The starting design was a 63-residue helical minibinder that sat with its second and third helices against a C-type lectin domain-containing protein from Panagrolaimus davidi, of which the sequence here may be a single domain. All structures and binding outcomes described here came from computational prediction rather than measurement.

Target sequence: MISTTVVYAVPECPTGMLQYPPVPPAKCYAFITTLATFSQALDDCRNASQDLSSIHDAFINMVLEGEGEFSFRETDTFWIGANSLTKNWTWTDGSKVDFSDWKRGANLGVLNQCGVMNTRTGLWDMIACNETRPYICASDLFE

Starting design: MREKIIELLKILSKKVLKGKGERLRKRYERFIEEAASVENEEEFKELAKKIANLHQFYEKRRR

The interface centred on one target helix. Its Phe59 was surrounded by binder Phe31, Leu47, Lys50 and Ile51, and its Met62 by binder Leu24, Arg27, Leu54 and Tyr58. Binder Phe57 lay against target Leu18, Val63, Gly66 and Glu67. Around this largely hydrophobic patch, binder Arg23, Lys50 and Arg61 formed salt bridges with target Glu65, Asp57 and Glu67, respectively. Each candidate was made from the working design, meaning the best one up to that point.

The first candidate, F57L+Y58W, was predicted to diminish binding greatly. These third-helix replacements removed the ring lying against target Leu18 and Val63, along with the tyrosine hydroxyl suited to hydrogen bonding with the backbone of target Met62. No reliable pose emerged, and the two effects could not be separated.

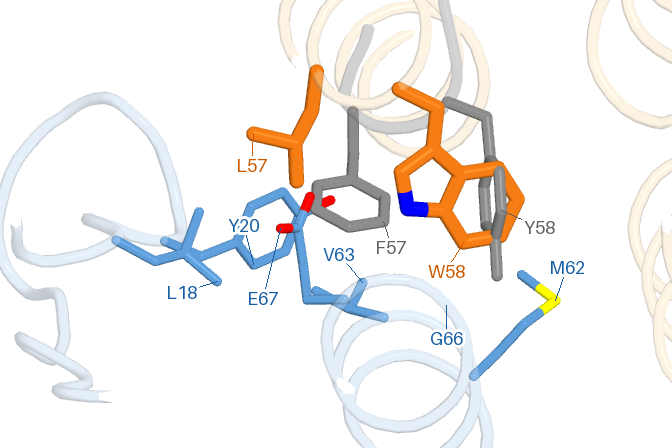
F57L+Y58W near target Leu18, Met62, Val63 and Glu67, with old side chains in gray, new ones in orange and target residues in blue. The close-ups each come from a single predicted structure, whose polar contacts are dashed; only those that persist from model to model count as bonds in the text.

I51S, also in the third helix, was computed to be strongly unfavorable. Isoleucine had packed against target Phe59, whereas the small, polar serine only grazed it, and binder Tyr58 lost its packing against target Met62. The target's aromatic ring probably needed more hydrocarbon around it than serine could supply.

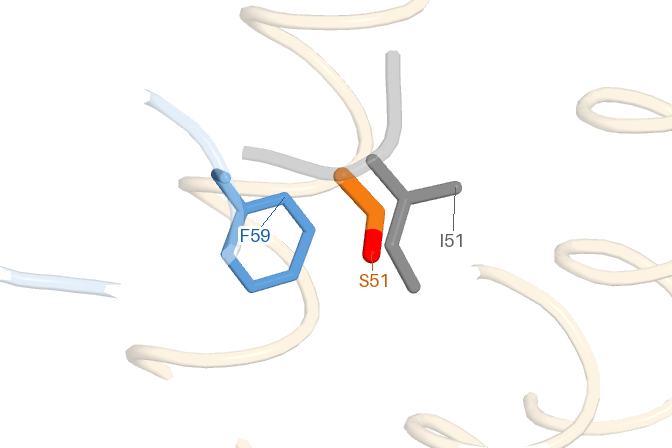
I51S beside target Phe59.

R27K+L54V+F57Y was predicted to boost binding and became the working design. In the second helix, Lys27 kept the contact with target Met62 and added a salt bridge to Glu65 and a hydrogen bond to the Thr121 backbone. Val54 gave up a backbone hydrogen bond to target Tyr20 but touched Phe59 as well as Met62. Tyr57 preserved the ring's packing while adding hydrogen bonds to target Glu67, and binder Arg61 gained contact with target Phe70. Any of the three replacements could have contributed.

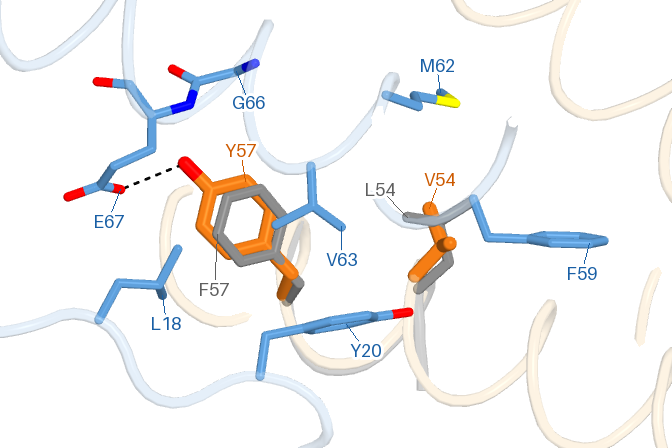
L54V+F57Y among target Tyr20, Phe59, Met62 and Glu67.

A large loss of binding was predicted for K50Y. In the third helix, lysine had done two jobs, laying its hydrocarbon stem against target Phe59 and pairing its charge with Asp57. Tyrosine could not make that salt bridge, a plausible reason why the candidate had no dependable pose.

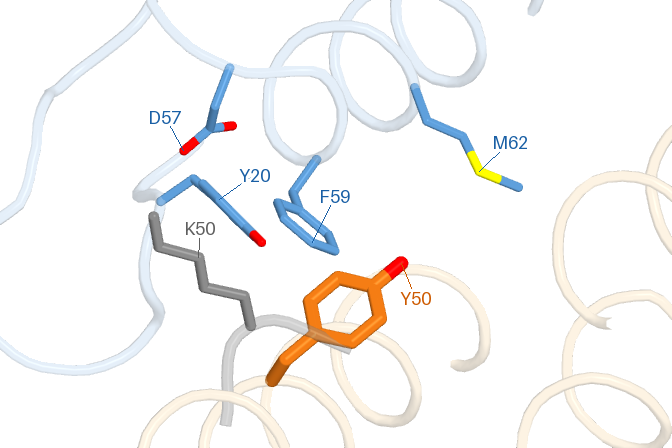
K50Y laid onto the earlier design's pose, near target Asp57 and Phe59.

I51S, tried on the updated working design, was again computed to be highly unfavorable. Serine scarcely reached target Phe59, binder Tyr58 again lost its packing against target Met62, and binder Arg23 lost its polar links to target Glu65 and Arg120. The repetition suggested that Ile51 also supported neighbouring contacts.

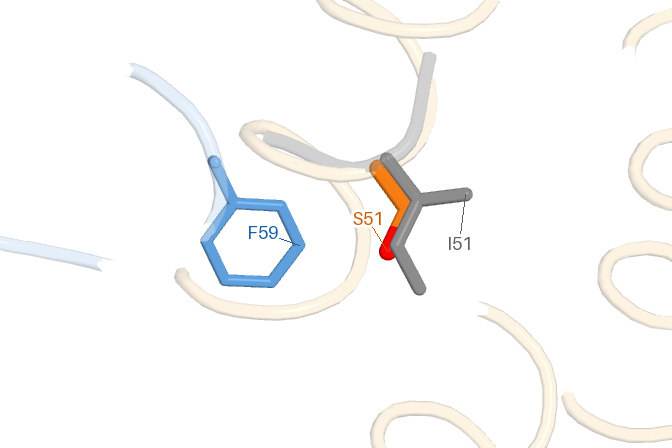
I51S next to target Phe59.

F31N, in the second helix, was predicted to diminish binding. Phenylalanine had spanned target Ala58, Phe59 and Met62, while asparagine reached only Phe59. Binder Gln56 also lost contact with target Pro22. A short amide was probably a poor cover for this nonpolar surface.

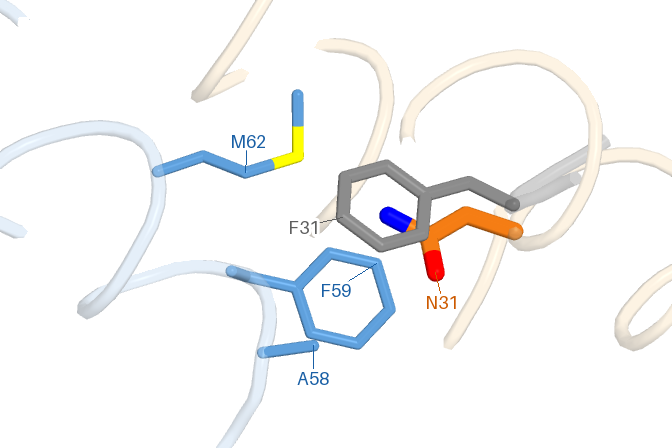
F31N with target Ala58, Phe59 and Met62.

For Y57L, the computed effect was very unfavorable, and the binder could not be placed with confidence. Leucine remained hydrophobic but offered neither a flat ring to lie over target Val63 and Gly66 nor a hydroxyl for Glu67. Hydrophobicity alone therefore seemed insufficient at this position.

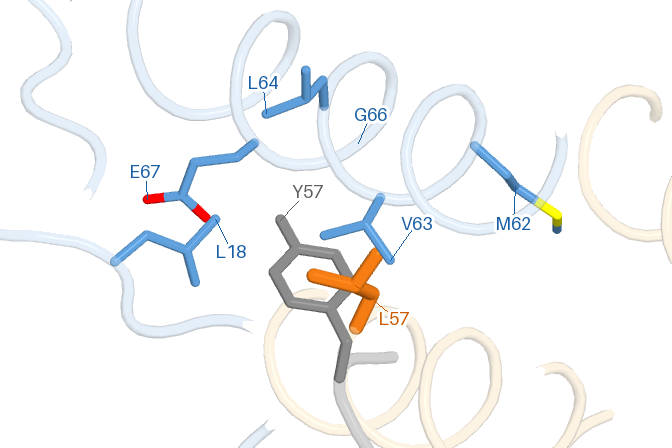
Y57L laid onto the earlier design's pose, near target Leu18, Val63, Gly66 and Glu67.

I51Q+Y57R was predicted to diminish binding sharply and gave no trustworthy pose. It put a polar amide where isoleucine had met target Phe59, and a flexible, charged chain where tyrosine had met Leu18 and Val63. Either could have disrupted the hydrophobic packing.

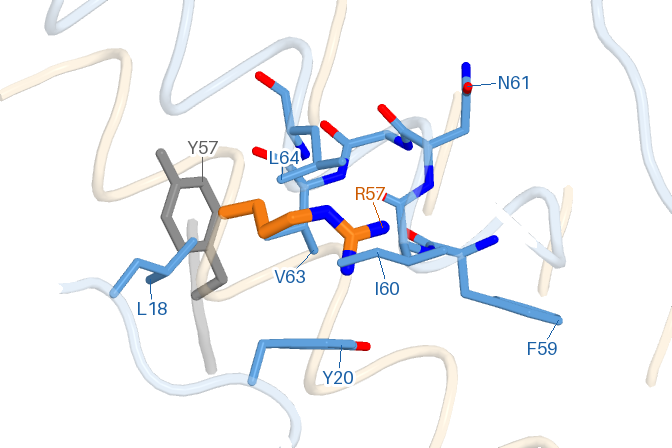
Y57R laid onto the earlier design's pose, near target Leu18, Tyr20, Met62 and Val63.

K50R+Y58H was computed to be strongly unfavorable. Arginine retained the charge that had paired with target Asp57, and histidine retained a ring where tyrosine had met Met62 and Gly66, yet no convincing complex was found. Side-chain shape and reach apparently mattered at one or both positions.

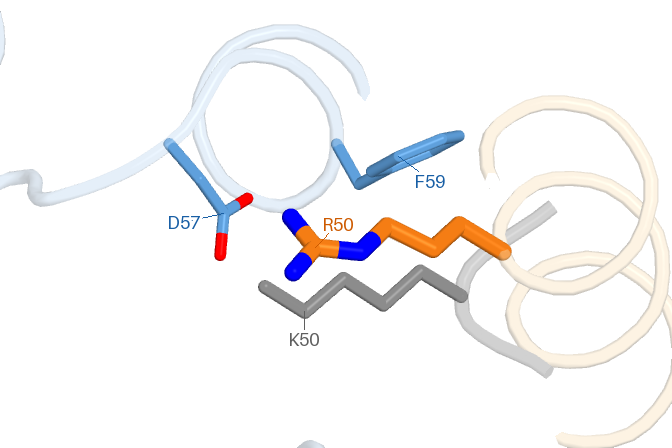
K50R beside target Asp57 and Phe59.

L24K+Y28F, both in the second helix, was computed to be favorable and was carried forward. Lys24 still packed against target Met62, as leucine had, and added salt bridges to Glu65 and Glu69. Phe28 reached target Met62, where tyrosine had made no lasting contact. Elsewhere, binder Val54 gained contact with target Val63, while binder Arg23 lost its links to target Glu65 and Arg120. Lysine seemed well suited to a boundary between nonpolar and acidic surface, although neither replacement was tested alone.

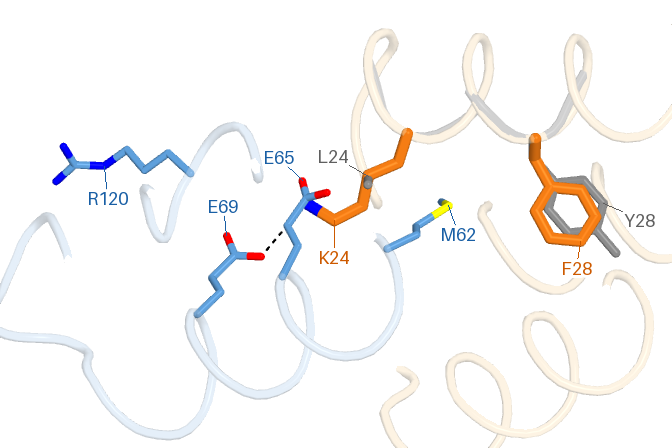
L24K+Y28F near target Met62, Glu65, Glu69 and Arg120.

Predicted binding diminished greatly with A35L+L47I+I51S, and the pose was uncertain. Binder Ala35, in the second helix, had made no stable target contact, whereas Leu47 and Ile51 had both touched target Phe59. Given its earlier results, I51S might have been enough to cause the loss, so little could be learned about the other two replacements.

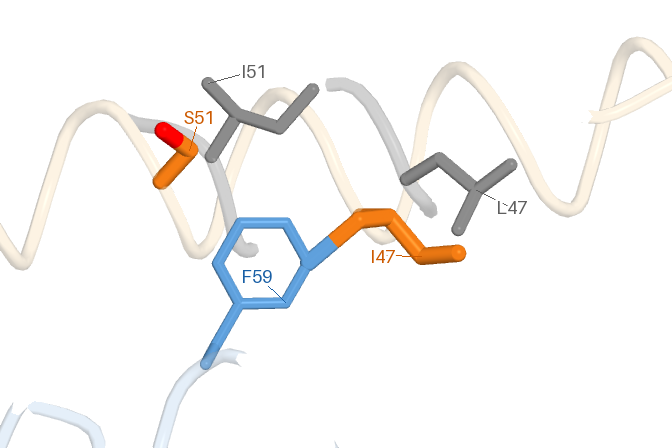
L47I+I51S around target Phe59.

R23T+Y58R+R61M was computed to be highly unfavorable. Binder Arg23 had touched target Thr121, Tyr58 had rested on target Met62 and Gly66, and Arg61 had paired with target Glu67 while packing against Phe70. Methionine could not preserve that salt bridge, but without a reliable pose the loss could not be traced to one replacement.

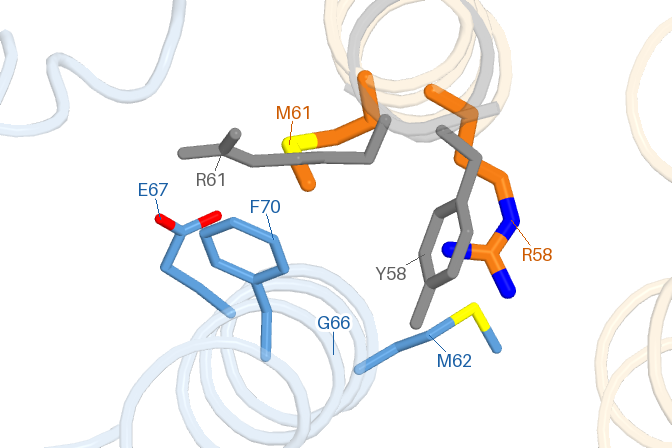
Y58R+R61M near target Met62, Gly66, Glu67 and Phe70.

With R23E+K50V+R61V, binding was predicted to diminish severely, and no credible pose remained. The valines removed the charged partners of target Asp57 and Glu67, while glutamate replaced the arginine beside target Thr121. Together they made the binder less positive, which probably suited this acidic surface poorly.

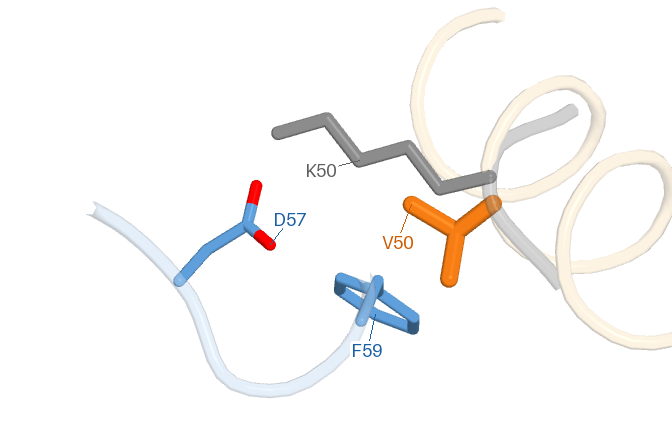
K50V laid onto the earlier design's pose, beside target Asp57 and Phe59.

R23K+Q56Y+Y58R had a very unfavorable computed effect. Lys23 and Tyr56 no longer held the contacts with target Thr121 and Pro22. Arg58 kept the packing and backbone hydrogen bond with target Met62 and gained a salt bridge to Glu65, but lost contact with Gly66. Meanwhile, binder Lys27 and Lys24 lost their bridges to target Glu65 and Glu69, respectively. The new bridge may simply have displaced an existing one, and hydrogen bonds gained elsewhere did not compensate.

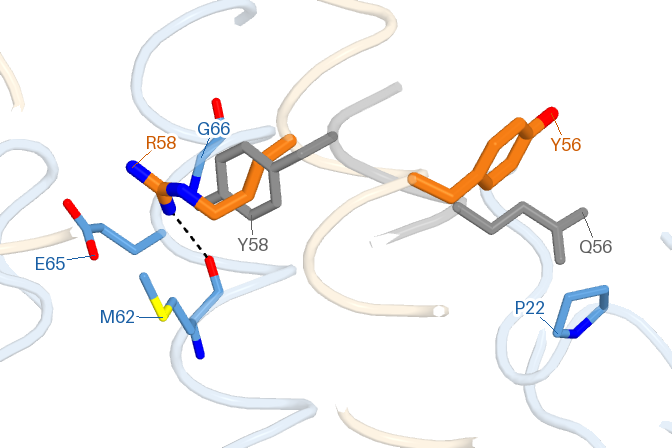
Q56Y+Y58R with target Pro22, Met62, Glu65 and Gly66.

F28L was predicted to boost binding and entered the working design. Leucine packed against target Met62 just as phenylalanine had, and binder Val54 lost its contact with target Val63, so the contacts did not explain the gain. A smaller nonpolar side chain may have fitted this crowded spot more comfortably.

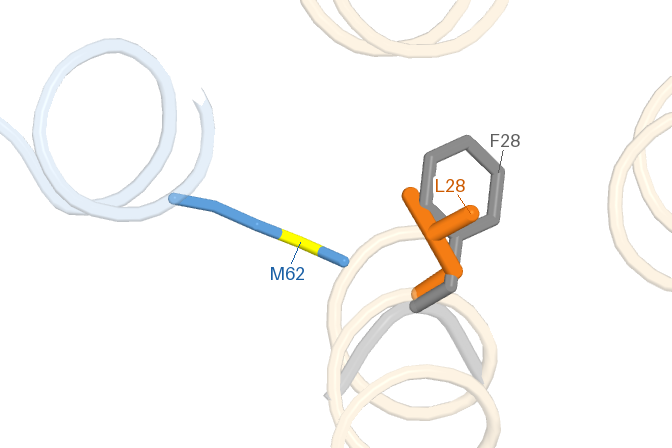
F28L beside target Met62.

K4E+I11E+Q56I was predicted to leave binding essentially unchanged and was not kept. Binder positions 4 and 11, in the first helix, had no persistent target contact before or after. Ile56 touched target Pro22 as glutamine had, suggesting that this contact did not require an amide.

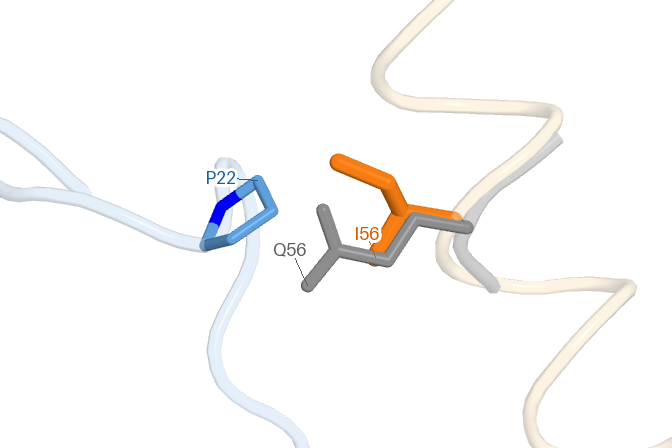
Q56I beside target Pro22.

L28S+N53Y was computed to be strongly unfavorable. Ser28 lost contact with target Met62. In the third helix, Tyr53 kept asparagine's contacts with target Tyr20 and Pro22, reached Val63 and hydrogen bonded to the Gln19 backbone. The binder shifted, and although its Arg30 gained a salt bridge to target Asp101, its Lys24 lost hold of target Met62, Glu65 and Glu69. The new contacts apparently could not make up for the central ones.

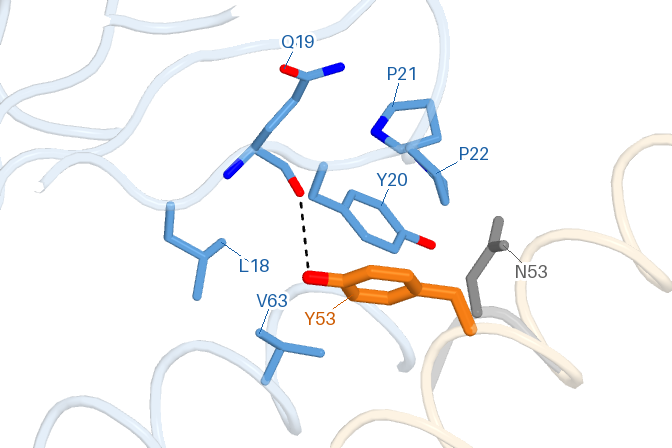
N53Y near target Gln19, Tyr20, Pro22 and Val63.

L28F+N40T was predicted to diminish binding greatly. The restored Phe28 touched target Phe59 as well as Met62, but binder Lys24 and Lys27 came off target Met62, and binder Phe31 came off target Phe59. This was consistent with a ring crowding its neighbours. However, the loss exceeded the earlier gain from F28L, so the loop replacement N40T may have contributed despite making no lasting target contact.

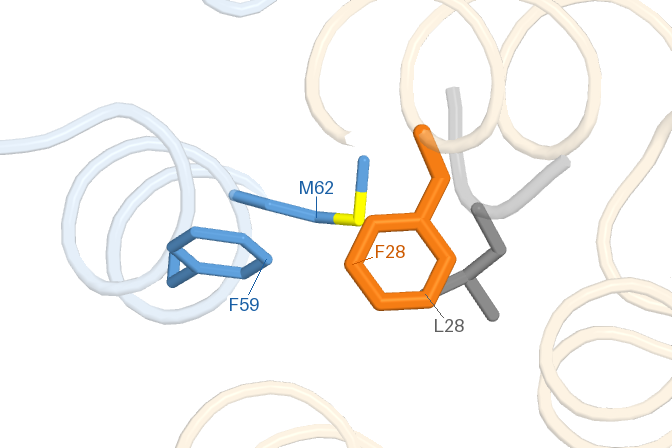
L28F beside target Phe59 and Met62.

The best design overall carried L24K+R27K+Y28L+L54V+F57Y. It had a confidently modelled interface and was predicted to bind far better than the starting design.

Final design: MREKIIELLKILSKKVLKGKGERKRKKLERFIEEAASVENEEEFKELAKKIANVHQYYEKRRR

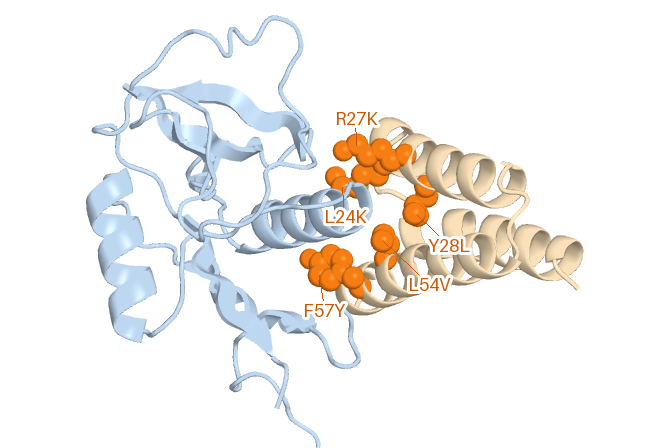
The whole final complex, with the target in pale blue, the binder in pale orange and the side chains that differ from the start as orange spheres.

For this target, the predictions favored close nonpolar packing around Phe59 and Met62. On the binder, that meant phenylalanine at position 31 and medium or small aliphatic side chains at 28, 47, 51 and 54. Single replacements supported Leu28, Phe31 and Ile51, although Ile51 was not among the final model's steady contacts. The predictions also favored tyrosines at binder positions 57 and 58, which combined ring packing with hydrogen bonds to the target helix.

Around that centre, the favored design offered long, positively charged side chains: binder Lys24 and Lys27 for target Glu65, with Lys24 also reaching Glu69, binder Lys50 for target Asp57, and binder Arg61 for target Glu67. Each also packed against the target. The evidence for binder positions 24, 27, 47, 54, 58 and 61 came only from combined replacements and was correspondingly less certain. The predictions argued against small polar residues in the hydrophobic centre, against giving up the ring at 57 or the lysine at 50, and against bulk or charge that gained new contacts at the expense of existing ones.